# Reading a minibinder's interface with an NlpC/P60 domain protein

The starting design is a 72-residue minibinder with five strands and a helix, set against an NlpC/P60 domain-containing protein from an Actinomycetes bacterium. Its middle strands lie across the target's strands and a turn between them, while its helix and outer strand meet a helical stretch of the target.

Target sequence: MATRQQEVDKALTLRRQIKSTYEQLQRKLVTAQGVAQTHGTGRDGKAALAWGMKFVGSGANYDGLCLGFVDDAYAPPGGRMPTAIAQWYRTKSAGVAHPKNRNPPVGAQVFWWSGNPAKHVAIYAGGGMVLTTGAEGGRVGLVTMEHLDGYGPYLGWADAYYG

Starting design: MLEAYYIRVFDPKEDEYLHLSVYISDDKIVMATRSEDNPSGAKVREFKSEEELIKVLSKILSKSTEVEVEVQ

Computed backbone of the complex, before any changes:
Amino acid sequence: MATRQQEVDKALTLRRQIKSTYEQLQRKLVTAQGVAQTHGTGRDGKAALAWGMKFVGSGANYDGLCLGFVDDAYAPPGGRMPTAIAQWYRTKSAGVAHPKNRNPPVGAQVFWWSGNPAKHVAIYAGGGMVLTTGAEGGRVGLVTMEHLDGYGPYLGWADAYYG
Amino acid sequence: MLEAYYIRVFDPKEDEYLHLSVYISDDKIVMATRSEDNPSGAKVREFKSEEELIKVLSKILSKSTEVEVEVQ
């Protein structure tokens, strides 16, 4: 059995190997990975995700307030819509929505035609994961896109657009 | 600052692919794990430190015969 220090040293070596392996494979990717564009926000997509990650396993005060959570993550100085579905329609009108496309960039706003009259929005977190309100226990959480497909039809993704 | 990694591994003992999504920020360290056979059923763990995360990742990777890694 390895000592505690030996296991830590081994794990740090493996983390470096994980990162190095990715850098080697990046040259083989056909599609460039990117962060979703933002318009009129206080935070870009990675910063918005970092902000939202603070609430994983908490944030029950956002239950039922999916767009409110997403808006707070992007911290726009103005231009908030009243519902997720209104935001979806605004992104379509602005030409920054991608209906039915299931390959969002990190930080995109992702939308479902849920049973809620306001419908549903979450933040795409990469790797098929989304950061969403109303996860287990009404808390903010990471779930798969397939989990949210259980809410209703997927609408698409869009830039974080606030004007 | 957010670091995000997507890791797909094959666990030959369980005969399954696992998908790991790892998020490292100033405030939180989180890993979401799901099997390829149950893509809607991700399980989320929080870690107190990178050291704790790396210990868990080391165990998973040591059992795996195939590893693919993507930085998000």

Every structure and binding outcome here is computed, not measured. Mutations are always in the binder, and each mutant is built from and compared with the running best, initially the starting design.

## The rim and the central strands

What happens with Asp27 to Asn, Ala42 to Ile, Lys55 to Arg and Ser58 to His? Asp27 rests on target Lys54, Ala42 grazes target Met129 and Thr144, Lys55 has no steady partner, and Ser58 meets target Ala11 and Leu14.

Prediction: Binding is much weaker, and no reliable pose emerges. Larger side chains at 42 or 58 may crowd the interface.

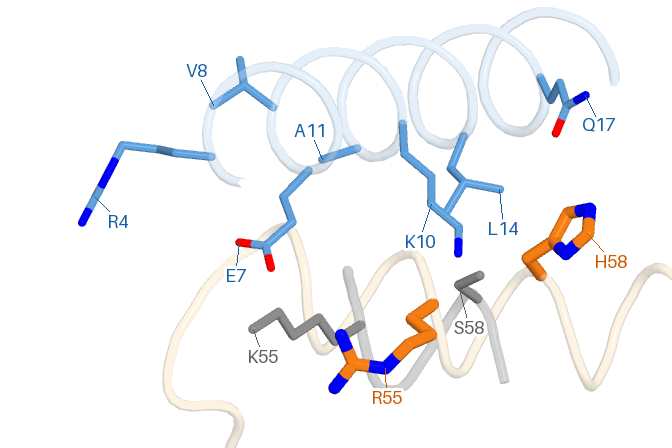
Ser58 to His and Lys55 to Arg near target Ala11 and Leu14, with old side chains gray, new ones orange and target residues blue. These views use one predicted model apiece and draw its polar contacts as dashes; the text goes by what most predictions agree on, which may be fewer bonds.

How do Leu2 to Ala, Arg34 to Leu, Leu57 to Ile and Val71 to Ile fare? Leu2, Leu57 and Val71 touch target Leu49, Ile18 (faintly) and Tyr22, respectively. Arg34 hydrogen-bonds to the target's Gly127 backbone and lies against its Thr144.

Prediction: This mutant binds far more weakly and cannot be placed with confidence. Lost packing at 2 or lost polar reach at 34 could contribute.

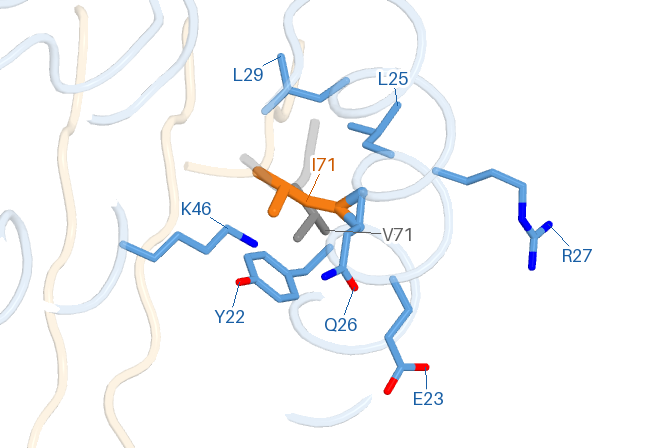
Val71 to Ile beside target Tyr22, Leu25 and Gln26.

What about Tyr23 to Ser with Glu70 to Leu? Tyr23, on the second strand, packs against target Met53, Ala125 and Leu142 and hydrogen-bonds to the target backbone at Ala125 and Gly126. Glu70 brushes target Tyr22 and Gln33.

Prediction: Binding weakens sharply, leaving the pose uncertain. Serine is probably too short to replace either the ring's packing or its hydrogen bonds.

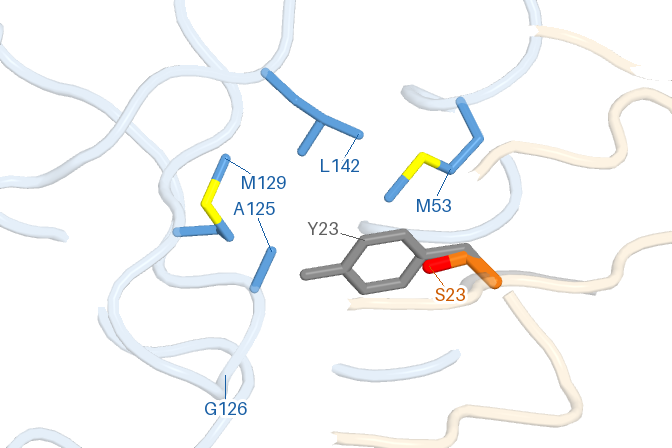
Tyr23 to Ser among target Met53, Ala125 and Leu142.

What follows from Ser25 to Tyr, Ser40 to Pro, Glu50 to Gln and Ile54 to Leu? Ser25 skims target Ala50, and Ser40 meets target Glu146 and His147. On the binder's helix, Glu50 forms a salt bridge with target Arg15, and Ile54 touches target Ala11 and Arg15.

Prediction: Binding is weaker, with no dependable pose. Neutral glutamine cannot make the salt bridge, though any of the mutations could be responsible.

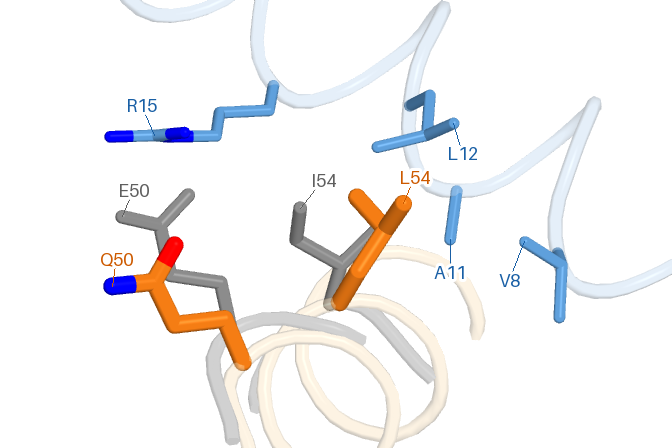
Ile54 to Leu and Glu50 to Gln facing target Ala11 and Arg15.

How does Ser25 to Thr combine with Arg34 to Tyr? The loop serine only just reaches target Ala50, while the third-strand arginine contacts target Gly127 and Thr144.

Prediction: Binding is stronger, and this mutant becomes the running best. Thr25 packs against target Ala50 and Met53. Tyr34 retains arginine's contacts, including the hydrogen bond, and adds target Met129. Both plausibly help by covering nonpolar surface.

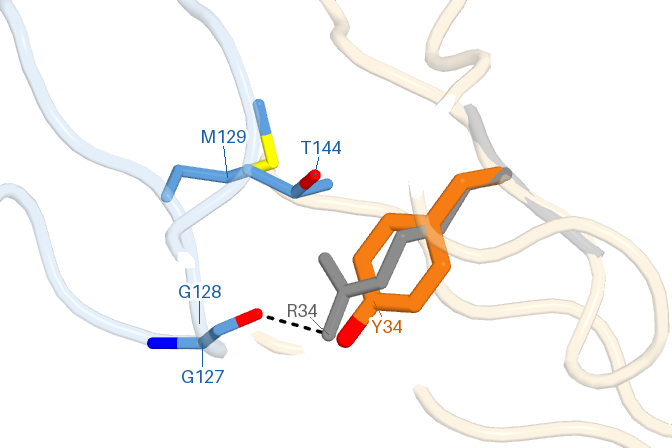
Arg34 to Tyr beside target Gly127, Met129 and Thr144.

## Around the target's glycine turn

What do Tyr6 to Val and Tyr23 to His do? Tyr6, on the first strand, lies on target Gly127, and Tyr23 sits among target Met53, Ala125, Gly126 and Leu142.

Prediction: Binding is far weaker. Val6 still touches target Gly127, but His23 loses target Leu142 and the hydrogen bond to target Gly126, suggesting that the smaller ring underfills the site. Binder Ser40 also leaves target His147.

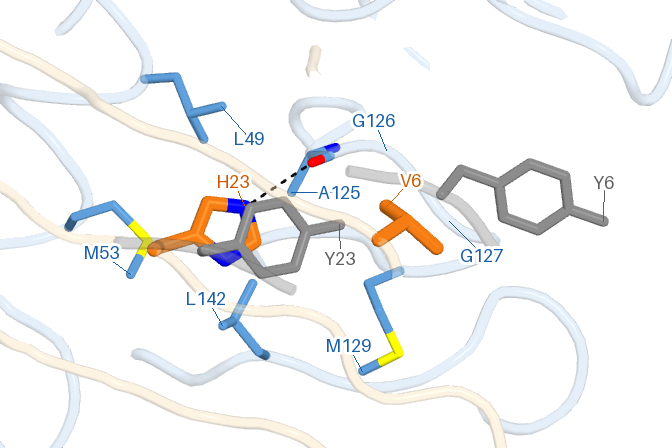
Tyr23 to His and Tyr6 to Val near target Met53, Gly127 and Leu142.

What is the effect of Tyr34 to Lys with Glu51 to Asp? Tyr34 contacts target Gly127, Met129 and Thr144, and Glu51 grazes target Ala11.

Prediction: Binding is about the same, so the running best stays. Lys34 makes only glancing contact and Asp51 nothing steady. The pose shifts, and new hydrogen bonds from binder Tyr6 to target Ala125 and binder Ser40 to target Thr144 may offset the losses.

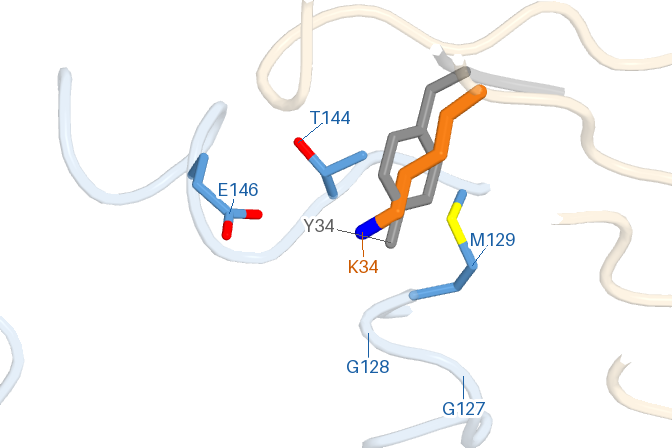
Tyr34 to Lys near target Gly127, Met129 and Glu146.

Where do Tyr6 to Asp, Val30 to Trp, Pro39 to Glu and Glu66 to Asp lead? Tyr6 covers target Gly127, Val30 brushes target Leu142, and Glu66 has no regular partner. Pro39 touches target Glu146, and its backbone hydrogen-bonds to target Thr144.

Prediction: Much weaker binding results, without a credible pose. Glu39 may repel target Glu146, and tryptophan may be too bulky at 30.

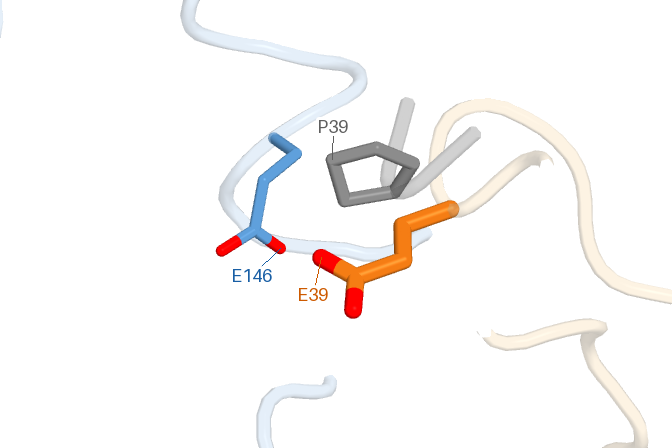
Pro39 to Glu next to target Glu146.

What comes of Met1 to Ile, Leu2 to Gln, Tyr23 to Phe and Gln72 to Tyr? Met1 skims target Ala50, Leu2 meets target Leu49, and Tyr23 hydrogen-bonds to target Ala125 and Gly126. Gln72 touches target Val106 and Gly126, with a backbone hydrogen bond to target Lys46.

Prediction: Binding is weaker. Phe23 keeps the ring's packing but lacks the hydroxyl for hydrogen bonding, a likely cost. Ile1 and Gln2 find no steady partners, and binder Tyr34 loses its hydrogen bond. Tyr72 gains one to the target's Gln33 backbone but loses the one to Lys46.

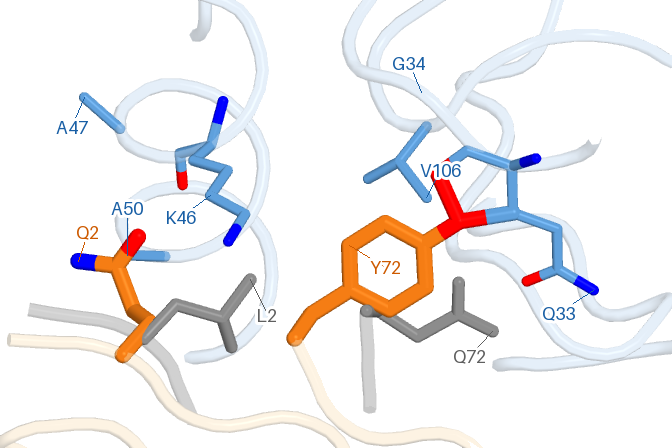
Gln72 to Tyr and Leu2 to Gln near target Gln33, Lys46 and Val106.

## The third strand and nearby loops

How do Val30 to Ala and Ala32 to Leu play out? Val30 lightly touches target Leu142, and Ala32 packs against target Met129.

Prediction: Binding drops greatly, and the pose is unresolved. Leucine may not fit against the methionine, while alanine at 30 could leave a gap.

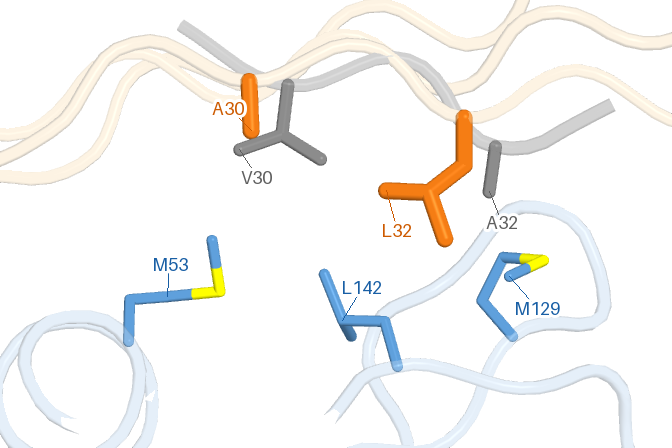
Ala32 to Leu and Val30 to Ala by target Met53, Met129 and Leu142.

What about Tyr23 to Asp, Lys28 to Gln, Ala32 to Val and Ser40 to Ile? Tyr23 fills the site by target Met53 and Leu142. Lys28 meets target Lys54, Ala32 target Met129, and Ser40 target Glu146 and His147.

Prediction: Binding is much weaker, with no trustworthy pose. Putting a charge into the largely nonpolar site at 23 is probably costly, as may be the extra bulk at 32.

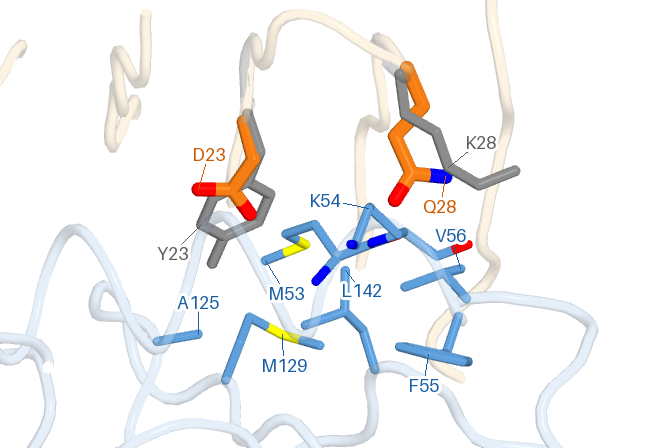
Tyr23 to Asp and Lys28 to Gln near target Met53, Lys54 and Leu142.

What happens when Tyr6 to Phe accompanies Ala32 to Gln? The old residues lie on target Gly127 and Met129, respectively.

Prediction: The mutant binds far more weakly, and its placement is unclear. Every enlargement at 32 has accompanied a lost pose, which suggests that space there is tight.

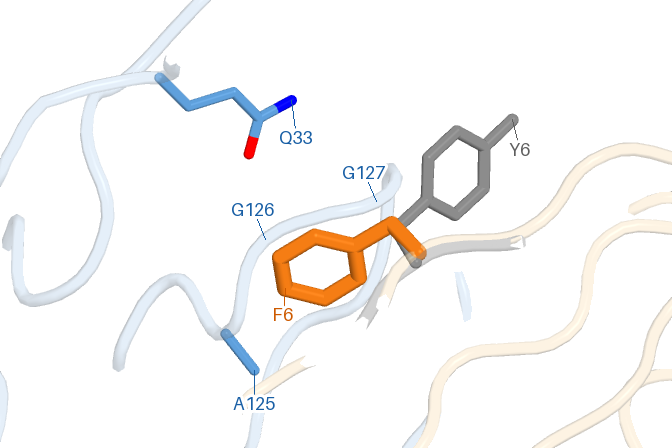
Tyr6 to Phe beside target Ala125, Gly126 and Gly127.

How does the binder respond to Tyr5 to Phe and Lys28 to Tyr? Tyr5 rests on target Tyr22, and Lys28 on target Lys54.

Prediction: Binding weakens markedly, and no convincing pose is found. A rigid ring may suit the loop less than flexible lysine, but the contacts offer no clear explanation.

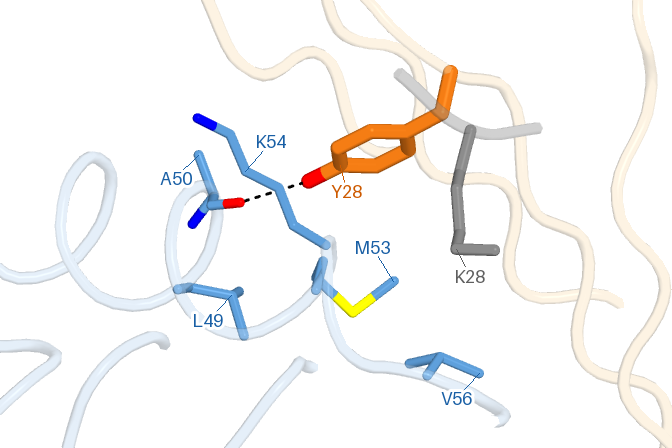
Lys28 to Tyr near target Met53, Lys54 and Val56.

## The target's helices and the neighboring surface

What results from Met1 to Asp, Tyr6 to Phe, Ile54 to Ala and Val69 to Ile? Met1 grazes target Ala50, while Tyr6, Ile54 and Val69 pack against target Gly127, Arg15 and Tyr22, respectively.

Prediction: Binding is stronger, and all four mutations pass into the running best. Phe6 spreads over target Val106, Ala125, Gly126 and Gly127. Ala54 meets target Ala11, Ile69 and binder Tyr5 both reach target Ile18, and Asp1 stays peripheral. Broader nonpolar packing is a plausible cause. Phe6 also appeared with Gln32, which casts further suspicion on that glutamine.

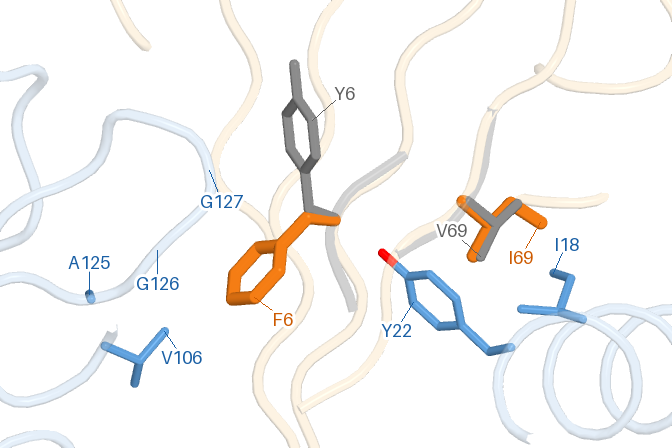
Val69 to Ile and Tyr6 to Phe with target Ile18, Tyr22, Val106 and Gly127.

What do Tyr5 to Ile and Ala32 to Gly bring? Tyr5 now touches target Ile18, and Ala32 touches target Met129.

Prediction: Binding is essentially unchanged, and neither mutation is kept. Ile5 has no steady contact, and Gly32 hardly reaches the methionine. A new hydrogen bond from binder Ser21 to the target's Gly127 backbone may compensate.

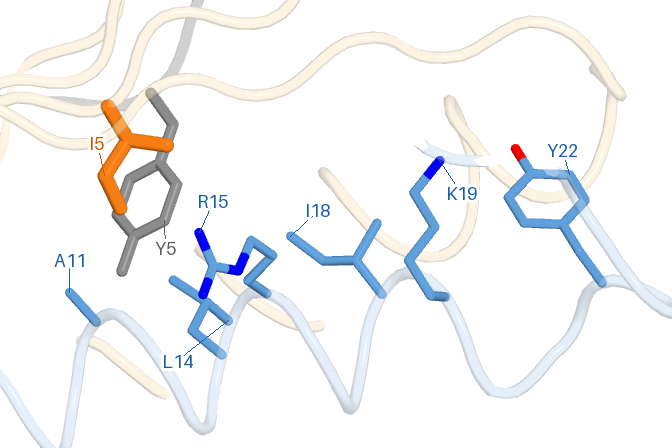
Tyr5 to Ile near target Arg15, Ile18 and Tyr22.

And Tyr5 to Ile with Glu46 to Gln? Tyr5 lies against target Ile18, while Glu46, on the fourth strand, skims target Val56.

Prediction: Binding is again about level, and the running best stands. Gln46 brushes target Val56 and Gly57. The pose shifts, binder Glu50 loses its salt bridge, and binder Lys28 gains a hydrogen bond to the target's Lys54 backbone. Ile5 again lacks a partner, so the ring at 5 seems dispensable.

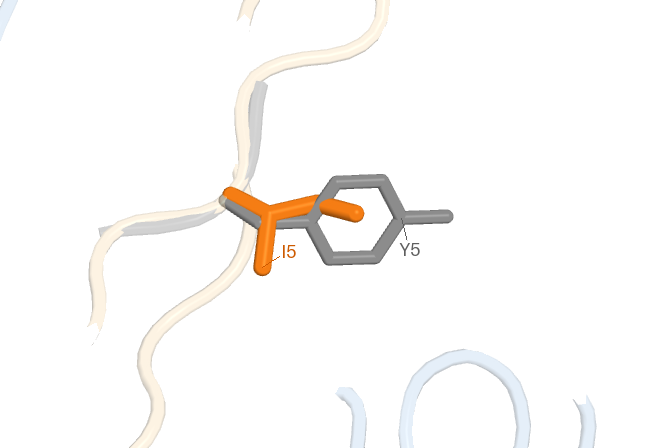
Tyr5 to Ile, with no target residue close enough to be drawn.

How do Asp27 to Glu, Val30 to Ile, Glu46 to Gln and Val71 to Ile fare together? Asp27 meets target Lys54, Val30 and Glu46 graze target Leu142 and Val56, respectively, and Val71 packs and backbone-bonds with target Tyr22.

Prediction: Stronger binding makes this the running best. Glu27 stays on target Lys54, and Ile30 packs against target Met53 and Val56. Gln46 hydrogen-bonds to the target's Val56 backbone. Ile71 loses the backbone bond but touches target Lys19 as well as Tyr22. Slightly longer side chains may fill gaps, though Gln46 and Ile71 each appeared earlier in mutants that gained nothing.

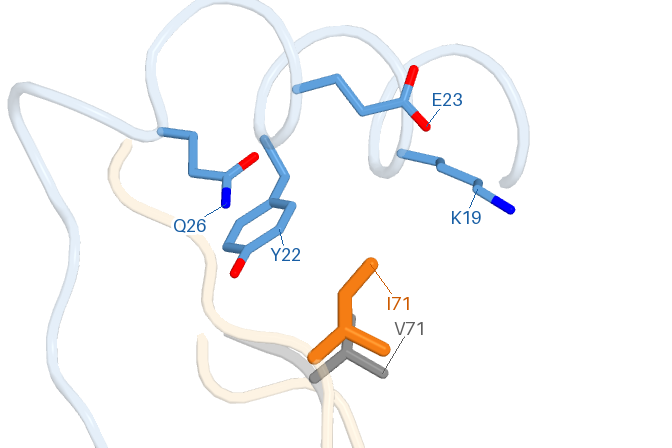
Val71 to Ile against target Lys19 and Tyr22.

What follows from Phe6 to Ser and Lys28 to Met? Phe6 covers target Val106 and Ala125 through Gly127. Lys28 touches target Lys54 and hydrogen-bonds to the target's Val56 backbone.

Prediction: Binding is weaker. Ser6 trades broad packing for a hydrogen bond to target Gly127, and Met28 keeps its packing but loses the hydrogen bond. Both losses probably matter, and binder Thr25 also leaves target Met53.

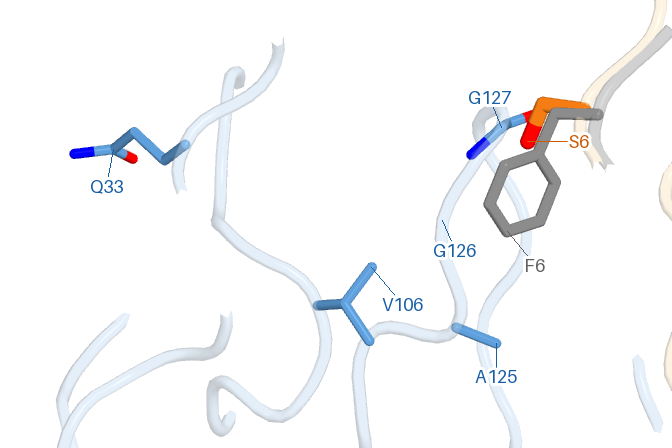
Phe6 to Ser near target Val106, Ala125 and Gly127.

What is the effect of Tyr34 to Phe with Ala42 to Pro? Both old residues pack against target Met129, and Tyr34 also touches target Thr144 and hydrogen-bonds to target Gly127.

Prediction: The mutant binds more weakly. Phe34 keeps its packing without the hydrogen bond, and Pro42 adds target Val143 and Thr144. Since the Lys34 mutant held level without that bond, its loss may not be the whole explanation, and proline may strain the loop.

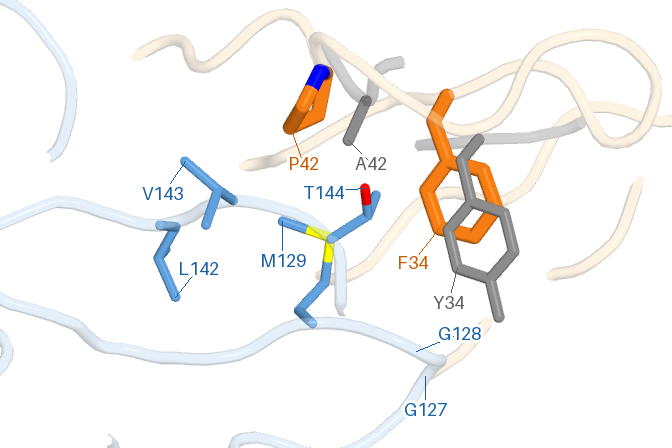
Tyr34 to Phe and Ala42 to Pro near target Gly127, Met129 and Thr144.

## What this target wants

The best design carries Asp1, Phe6, Thr25, Glu27, Ile30, Tyr34, Gln46, Ala54, Ile69 and Ile71. Its interface is modelled with confidence, and its predicted binding is much stronger than the starting design's.

Final design: DLEAYFIRVFDPKEDEYLHLSVYITDEKIIMATYSEDNPSGAKVRQFKSEEELAKVLSKILSKSTEVEIEIQ

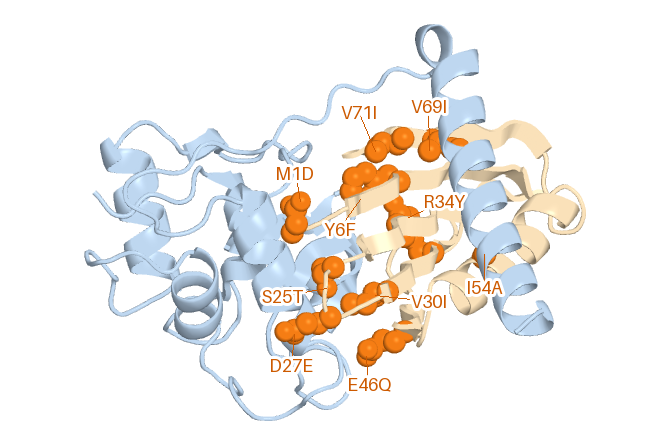
The whole final complex, with the target pale blue, the binder pale orange and side chains that differ from the start as orange spheres.

The predictions favor aromatic rings around the target's Ala125 to Met129 turn. Binder Tyr23 supplies both nonpolar packing and backbone hydrogen bonds, and every mutant replacing it has weaker predicted binding. Phe6 covers the turn, and Tyr34 lies on target Met129 and Thr144, although position 34 appears more adaptable. Position 32 seems to need a side chain no larger than alanine.

Around this core, the predictions favor modest branched residues: binder Thr25 and Ile30 against target Met53, and binder Ile69 and Ile71 along the target helix bearing Ile18 and Tyr22. Binder Lys28 and Gln46 suit the target's Val56 backbone, while binder Glu3 and Glu50 pair with target Arg15.

They disfavor bulk at 32, small side chains at 6, and replacing Tyr23 or Lys28. Because the mutations all come in groups, these preferences remain inferences about each position.